# Nanobody variants against a YCII-related domain protein

This site on a YCII-related domain-containing protein from Cyanophyceae mixes hydrophobic side chains with charged groups, amides and exposed loop backbone. A binder has to cover the greasy parts without stranding polar groups away from water. All structures here are computed, so every effect on binding is a prediction rather than a measurement.

Target: MTVDWGLLTGRQGDKGKHQLPNTKHPTPKDKYQMPKYVLLGSYCEDVLEKRAPYRQAHLDGLAKQKESGVLITIGPTKDVTKVFGIYEADDEATVRQLIENDPYWQNGIWTEYSIQEWIQAI

Starting nanobody: EVQLVESGGGLVQPGRSLTLSCAASGYSIEYDIMGWYRQAPGKQRELVAAIFGDEIYYADSVKGRFTISRDNAKNSIYLQMNSLRPEDTALYYCAQILLGVRGIDEVWGQGTQVTVSS

Here is the predicted structure of the unmutated complex.
């Protein structure tokens, strides 16, 4: 499944109504540091030719994500065999959804990826 | 930024049909999550249907009666509303749904009124 509709409806887990007077509370927001995630992924063979139809849509999506703050930075290695990126979001599921919605994933330009939570030292 | 313009609303009798349209400009919506929301007077806005690629969501209250679709060549989405009921009366909004740092951000159109009345 490429879309977790629960993210859009606010209905995750139990069937309760959206009014949650005494549900589990997150850590107080003034103490909460937003997690960061590292993307490492692989490009397909013949990437420069194969990505051409999707490249503008890909860049447009990245620009939206950067403007919203969920994408900190992203780019390919010089030989265009790997992609590296850093994301900031409340949970890993959001980051995975952004990657799997990307035109490069949808069209086989990215062939593999991993996500790891990351601690920024500086 | 995408601009969204809804059309197709109106006054209809129960049991009839309407088709809502939403034209997007500024950016292609082919790889975006797009949706229809509605808000009745005195009620909170609710997601009615959403589409991404071939994946579609419907709220339980409209399943089997409403159909969302996308036409990439026209950069548009549609909502076919069949078997309309008085409780479907609402202002209907087209939206681009973005996944953000703390949840969902939406870009909205101005809305189109649907009124179902005898």

Numbering runs sequentially along each chain, without an antibody scheme. Each mutant is made from, and compared with, the best design so far, and its changes are kept only where stated.

## Tyr57Asp

Binder Tyr57, in CDR2, rests against the target's helical residues Trp5 and Thr9. Aspartate here is expected to reduce affinity. The mutant has no reliable modeled pose, but a short, charged side chain is probably a poor partner for the tryptophan ring.

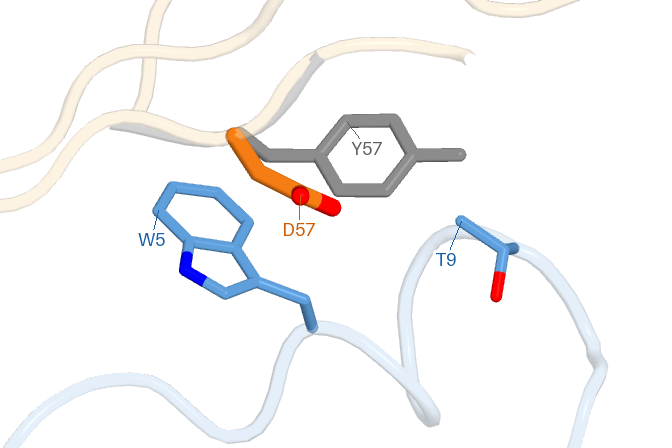
Tyr57Asp is overlaid on the earlier design's pose, with the old side chain gray, the new one orange, and target Trp5 and Thr9 blue. Each close-up shows one of several predicted models, with close polar atoms joined by dashes; the text goes by what most predictions agree on, which may be fewer bonds.

## Asp32Gly/Tyr57Leu

This mutant removes the CDR1 salt bridge from Asp32 to target Lys64 and puts leucine in place of the tyrosine on target Trp5 and Thr9. The pair is expected to reduce affinity. Its placement is uncertain, and the lost charge, the lost ring or both could be responsible.

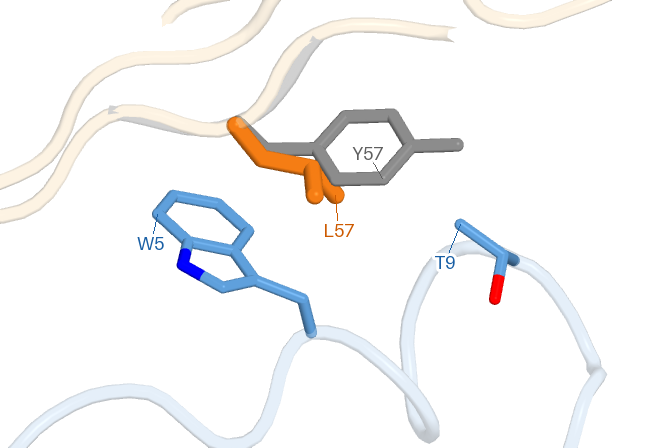
Tyr57Leu is overlaid on the earlier pose beside target Trp5 and Thr9.

## Val101Pro

In CDR3, Val101 touches target Met34, Gly69 and Val70 and shares a backbone hydrogen bond with target Asp90. Proline is expected to enhance affinity greatly, and it is carried forward.

The ring keeps those interactions and adds target Ser68, although binder Ile104 loses target Leu7. Proline probably fits these target loops more closely while stiffening CDR3.

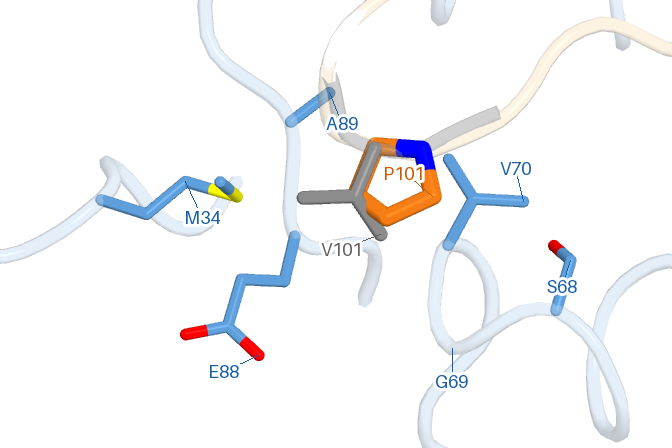
Val101Pro is shown with target Met34, Ser68, Gly69, Val70, Glu88 and Ala89.

## Tyr27Glu/Tyr31Leu

In CDR1, Tyr27 lies against target Asp60 and Lys64, while Tyr31 touches target Ala57 and Pro103 and hydrogen-bonds to Asn107. Replacing both is expected to reduce affinity.

Glu27 forms a salt bridge with target Lys64, but Leu31 retains only target Ala57, and several contacts shift elsewhere. The new charge pair may not repay the loss of aromatic packing and a hydrogen bond.

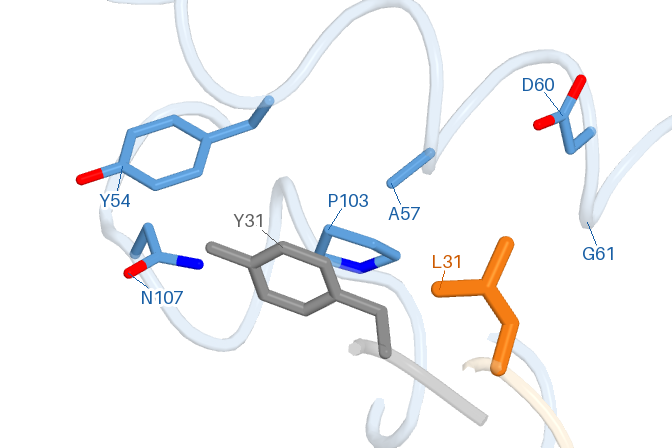
Tyr31Leu is shown among target residues including Ala57, Pro103 and Asn107.

## Glu55Asp

Glu55 in CDR2 touches target Thr2 and hydrogen-bonds to the backbone of target Val3. Shortening it by one carbon is expected to enhance affinity, and this mutant becomes the best design so far.

Asp55 keeps the backbone bond, sits against target Val3 and Trp5, and adds a hydrogen bond to Trp5. The shorter side chain seems to position its carboxylate to serve both partners.

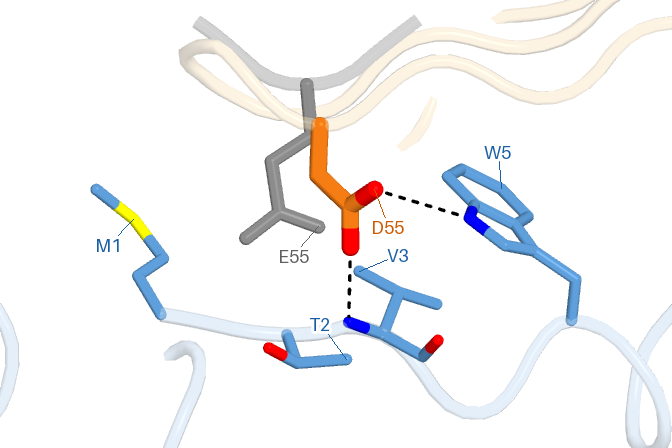
Glu55Asp appears beside target Met1, Thr2, Val3 and Trp5.

## Asp55Met

Methionine replaces the aspartate that hydrogen-bonds to target Val3 and Trp5. This change is expected to reduce affinity sharply. Met55 lies along target Met1, Thr2 and Val3 but makes neither bond, suggesting that nonpolar contact cannot replace a well-placed acceptor here.

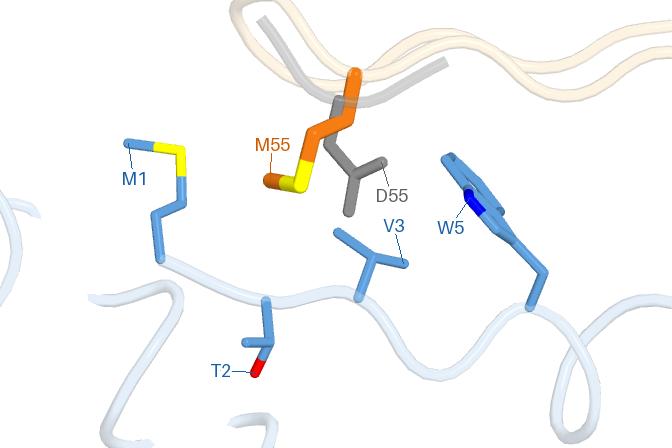
Asp55Met appears beside target Met1, Thr2, Val3 and Trp5.

## Ile104Glu

Ile104 in CDR3 leans on target Leu8. A glutamate in its place is expected to reduce affinity greatly. No dependable pose emerges, though a likely cost is stripping water from a carboxylate next to a leucine, which offers no polar partner.

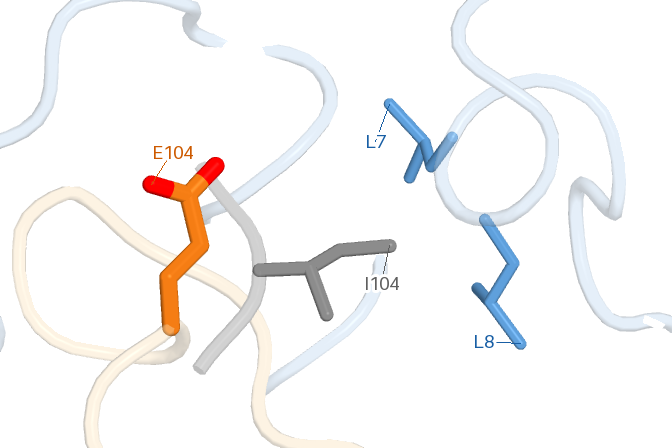
Ile104Glu is overlaid on the earlier pose near target Leu7 and Leu8.

## Ile104Val/Glu106Ile

Of these CDR3 residues, Ile104 touches target Leu8, while Glu106 has no persistent target contact. Together the changes are expected to enhance affinity, and both are kept.

Val104 still meets target Leu8, Ile106 finds no lasting partner, and binder Leu99 gains target Leu7. The loop may settle better against the helix, but neither change can be credited alone.

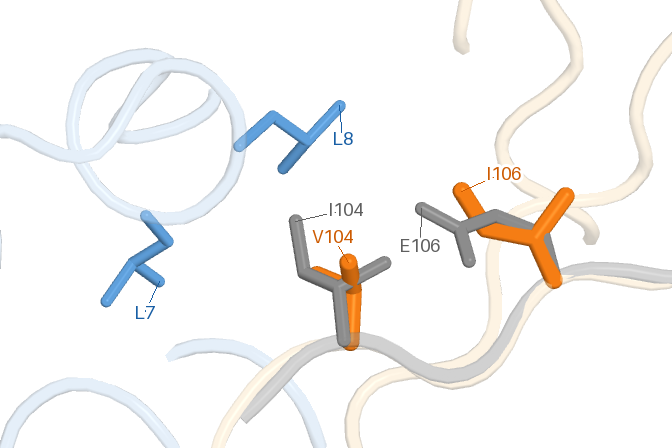
Ile104Val/Glu106Ile is shown with target Leu7 and Leu8.

## Leu99Ile

Leu99 in CDR3 spans target Leu7, Gln97 and Leu98. Its isomer isoleucine is expected to reduce affinity. Ile99 trades target Leu7 for Leu8, and binder Pro101 loses target Ser68. Branching nearer the backbone may nudge the loop out of its close fit.

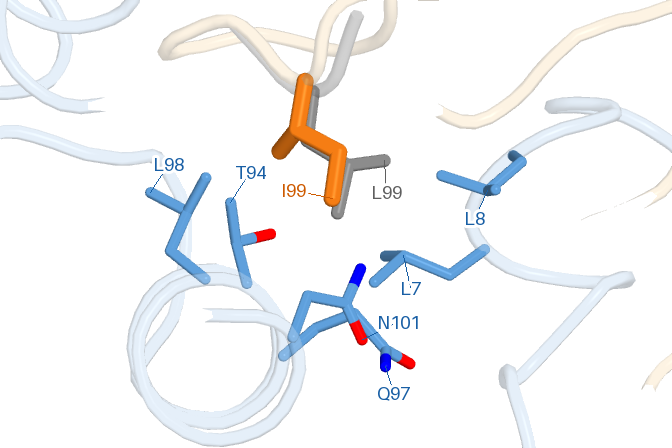
Leu99Ile is shown among target residues including Leu7, Leu8, Gln97 and Leu98.

## Phe52Val

The ring of Phe52, in CDR2, contacts target Val3, Asn101 and Gln106. Swapping it for valine is expected to reduce affinity. Val52 touches target Val3 and Trp5 only, apparently too short to reach the two helical amide residues.

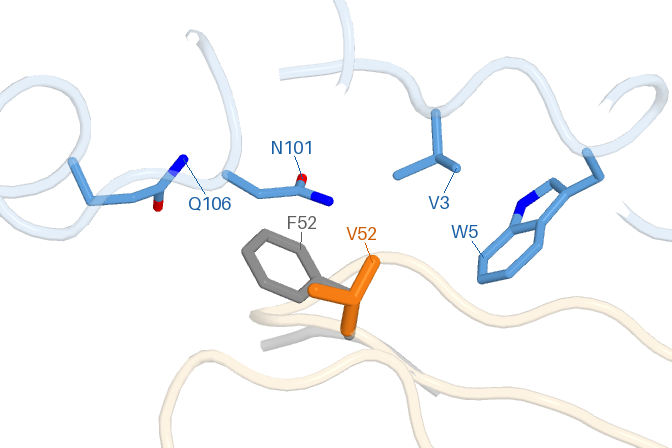
Phe52Val appears with target Val3, Trp5, Asn101 and Gln106.

## Tyr57Phe

This change takes the hydroxyl off the binder tyrosine that covers target Trp5 and Thr9. Affinity is expected to stay about the same, and tyrosine remains in place. Phe57 keeps both contacts. Alongside the aspartate and leucine mutants, this suggests that the ring matters more than its hydroxyl.

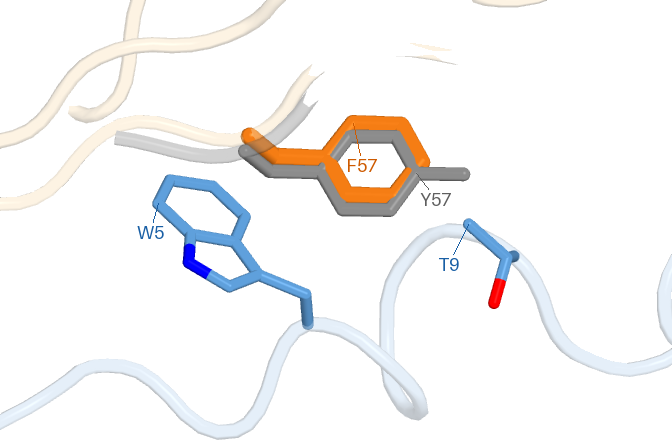
Tyr57Phe appears with target Trp5 and Thr9.

## Asp32Lys/Ile51Thr

Binder Asp32 pairs with target Lys64, while Ile51 in CDR2 only grazes target Trp5. This mutant is expected to reduce affinity greatly, and it cannot be placed with confidence. Repulsion between the two lysines is a plausible cause, although Thr51 could also unsettle CDR2.

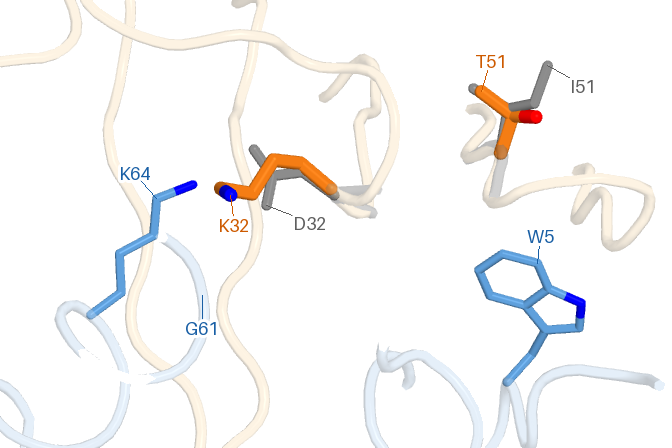
Asp32Lys/Ile51Thr is overlaid on the earlier pose with target Trp5, Gly61 and Lys64.

## Tyr27Thr/Ile97Trp

In the best design so far, Tyr27 just brushes target Asp60, and Ile97 in CDR3 contacts target Leu8. Changing the two is expected to reduce affinity substantially.

Thr27 hydrogen-bonds to target Lys64, and Trp97 reaches target Trp5 and Leu8. However, binder Ile33 and Leu47 lose target Leu8, and binder Leu99 loses target Leu7. The bulky indole may displace its neighbors, though its effect is not isolated.

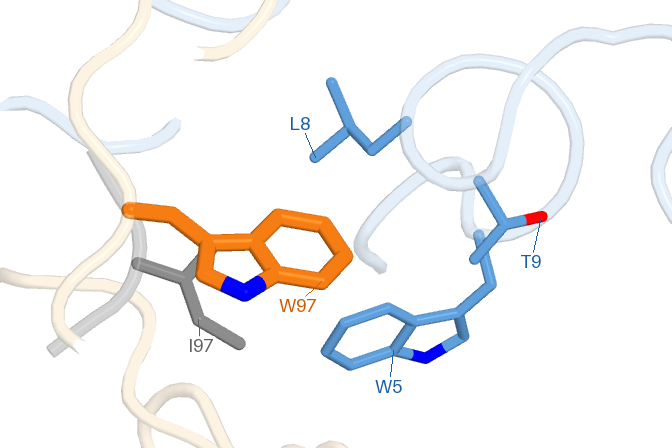
Ile97Trp is shown with target Trp5, Leu8 and Thr9.

## Phe52His

Histidine replaces the binder phenyl ring lying against target Val3, Asn101 and Gln106. It is expected to reduce affinity by a large margin.

His52 loses target Gln106, and binder Leu99 loses target Leu7. Since the smaller valine costs less, burying a polar ring probably adds to the penalty of reduced reach.

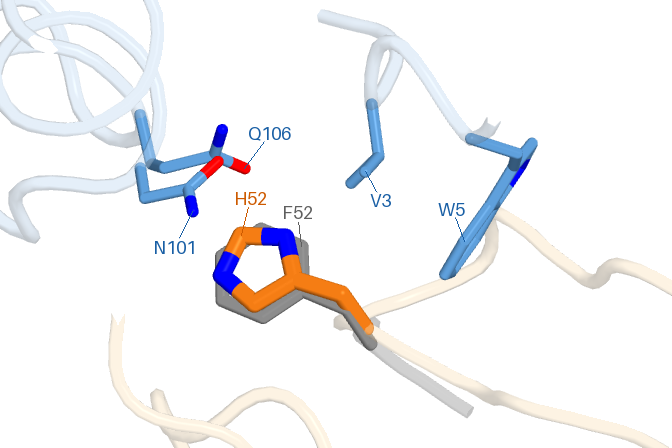
Phe52His appears with target Val3, Trp5, Asn101 and Gln106.

## Val104Trp

Binder Val104 sits on target Leu8. Enlarging it to tryptophan is expected to reduce affinity greatly. Trp104 contacts target Leu7 instead, and binder Leu99 loses that same residue. The indole seems too large for the space valine occupies.

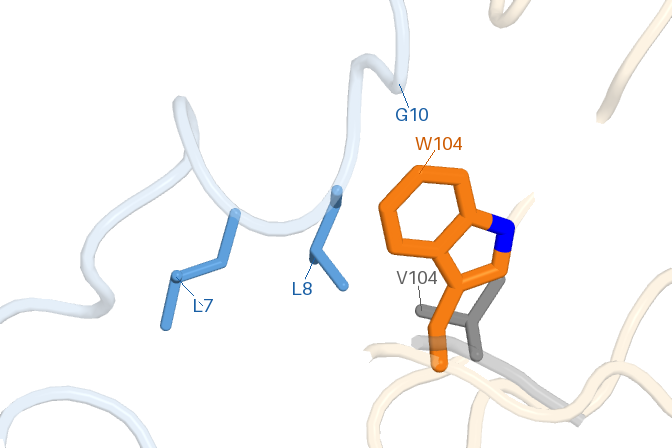
Val104Trp is shown with target Leu7, Leu8 and Gly10.

## Phe52Tyr/Pro101Asn

Binder Phe52 meets target Val3, Asn101 and Gln106, while binder Pro101 nestles against target Met34, Ser68, Gly69 and Val70. The combined changes are expected to reduce affinity sharply.

Tyr52 keeps the ring's contacts and adds a hydrogen bond to the backbone of target Asn101. The binder's new Asn101 retains the backbone bond to target Asp90 but exchanges target Ser68 and Gly69 for Ala89. Losing proline's shape and rigidity is a plausible cause, though the tyrosine may contribute.

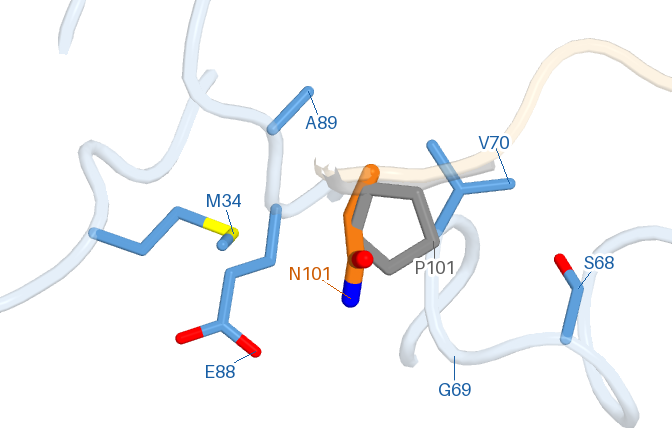
Pro101Asn is shown with target Met34, Ser68, Gly69, Val70, Glu88 and Ala89.

## Val104Phe

Here phenylalanine replaces the binder valine that touches target Leu8. The change is expected to reduce affinity. Phe104 still touches that leucine, so the contacts do not explain the result, although it agrees with tryptophan in suggesting limited room.

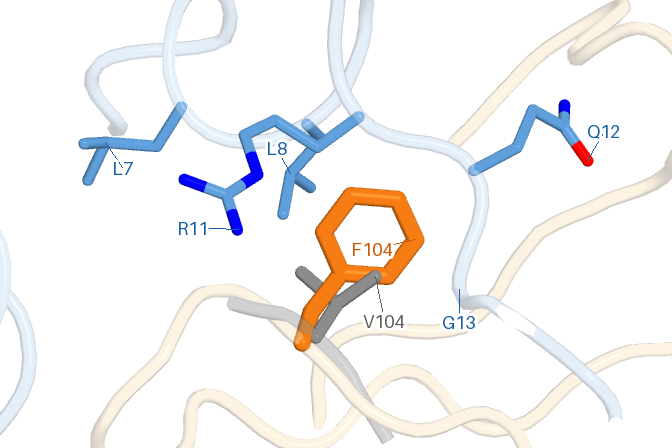
Val104Phe appears with target Leu7, Leu8, Arg11, Gln12 and Gly13.

## Ala50Leu/Gly100Phe

Ala50 in CDR2 abuts target Trp5, and Gly100 in CDR3 lightly skims target Ser68, Val70 and Thr94. Enlarging both is expected to reduce affinity greatly. The modeled pose is unreliable, but either position may lack space for a large side chain.

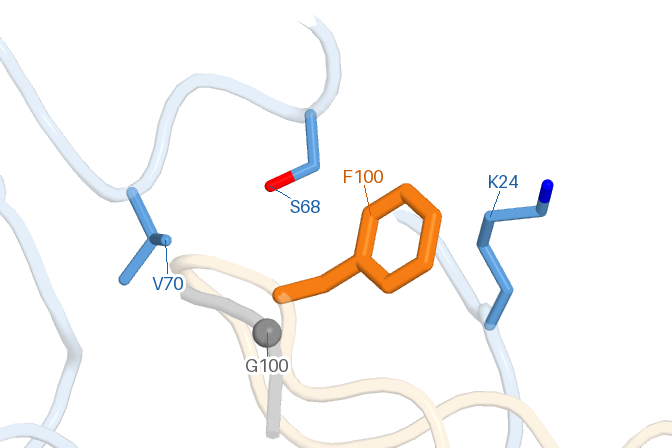
Gly100Phe is overlaid on the earlier pose with target Lys24, Ser68 and Val70.

## Val101Pro/Glu55Asp/Ile104Val/Glu106Ile

The best design overall carries these changes, which together are expected to enhance affinity greatly over the starting nanobody. Its interface is predicted with confidence.

Final nanobody: EVQLVESGGGLVQPGRSLTLSCAASGYSIEYDIMGWYRQAPGKQRELVAAIFGDDIYYADSVKGRFTISRDNAKNSIYLQMNSLRPEDTALYYCAQILLGPRGVDIVWGQGTQVTVSS

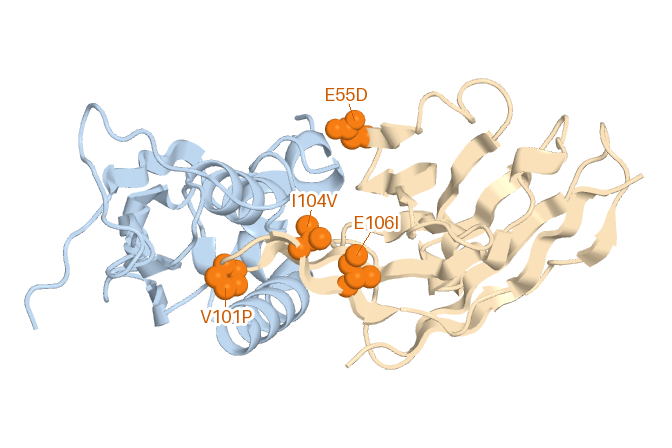
The whole final complex shows the target in pale blue, the binder in pale orange, and side chains that differ from the start as orange spheres.

## What this target wants from a binder

The predictions favor a close hydrophobic fit around the target's N-terminal helix. Binder Ile33, Ala50 and Tyr57 surround target Trp5, with either tyrosine or phenylalanine suiting position 57. Binder Ile33, Leu47, Ile97 and Val104 surround target Leu8, with a compact aliphatic residue preferred at 104. Binder Phe52 and Leu99 link this region to the target's helical residues from Gln97 to Gln106, and both outperform the single replacements tried.

At the target loops around Met34 and Val70, the models prefer proline at binder position 101. The favored polar anchors are binder Asp55 at the target Val3 backbone and, on evidence from paired changes only, binder Asp32 at target Lys64 and binder Tyr31 at target Asn107.

On the binder, the predictions argue against acidic residues at 57 or 104, aromatic bulk at 104, a small or polar replacement such as valine or histidine at 52, and methionine at 55. Mutants with lysine at 32 or added bulk at 50, 97 or 100 also fare poorly, though none of those changes is tested alone.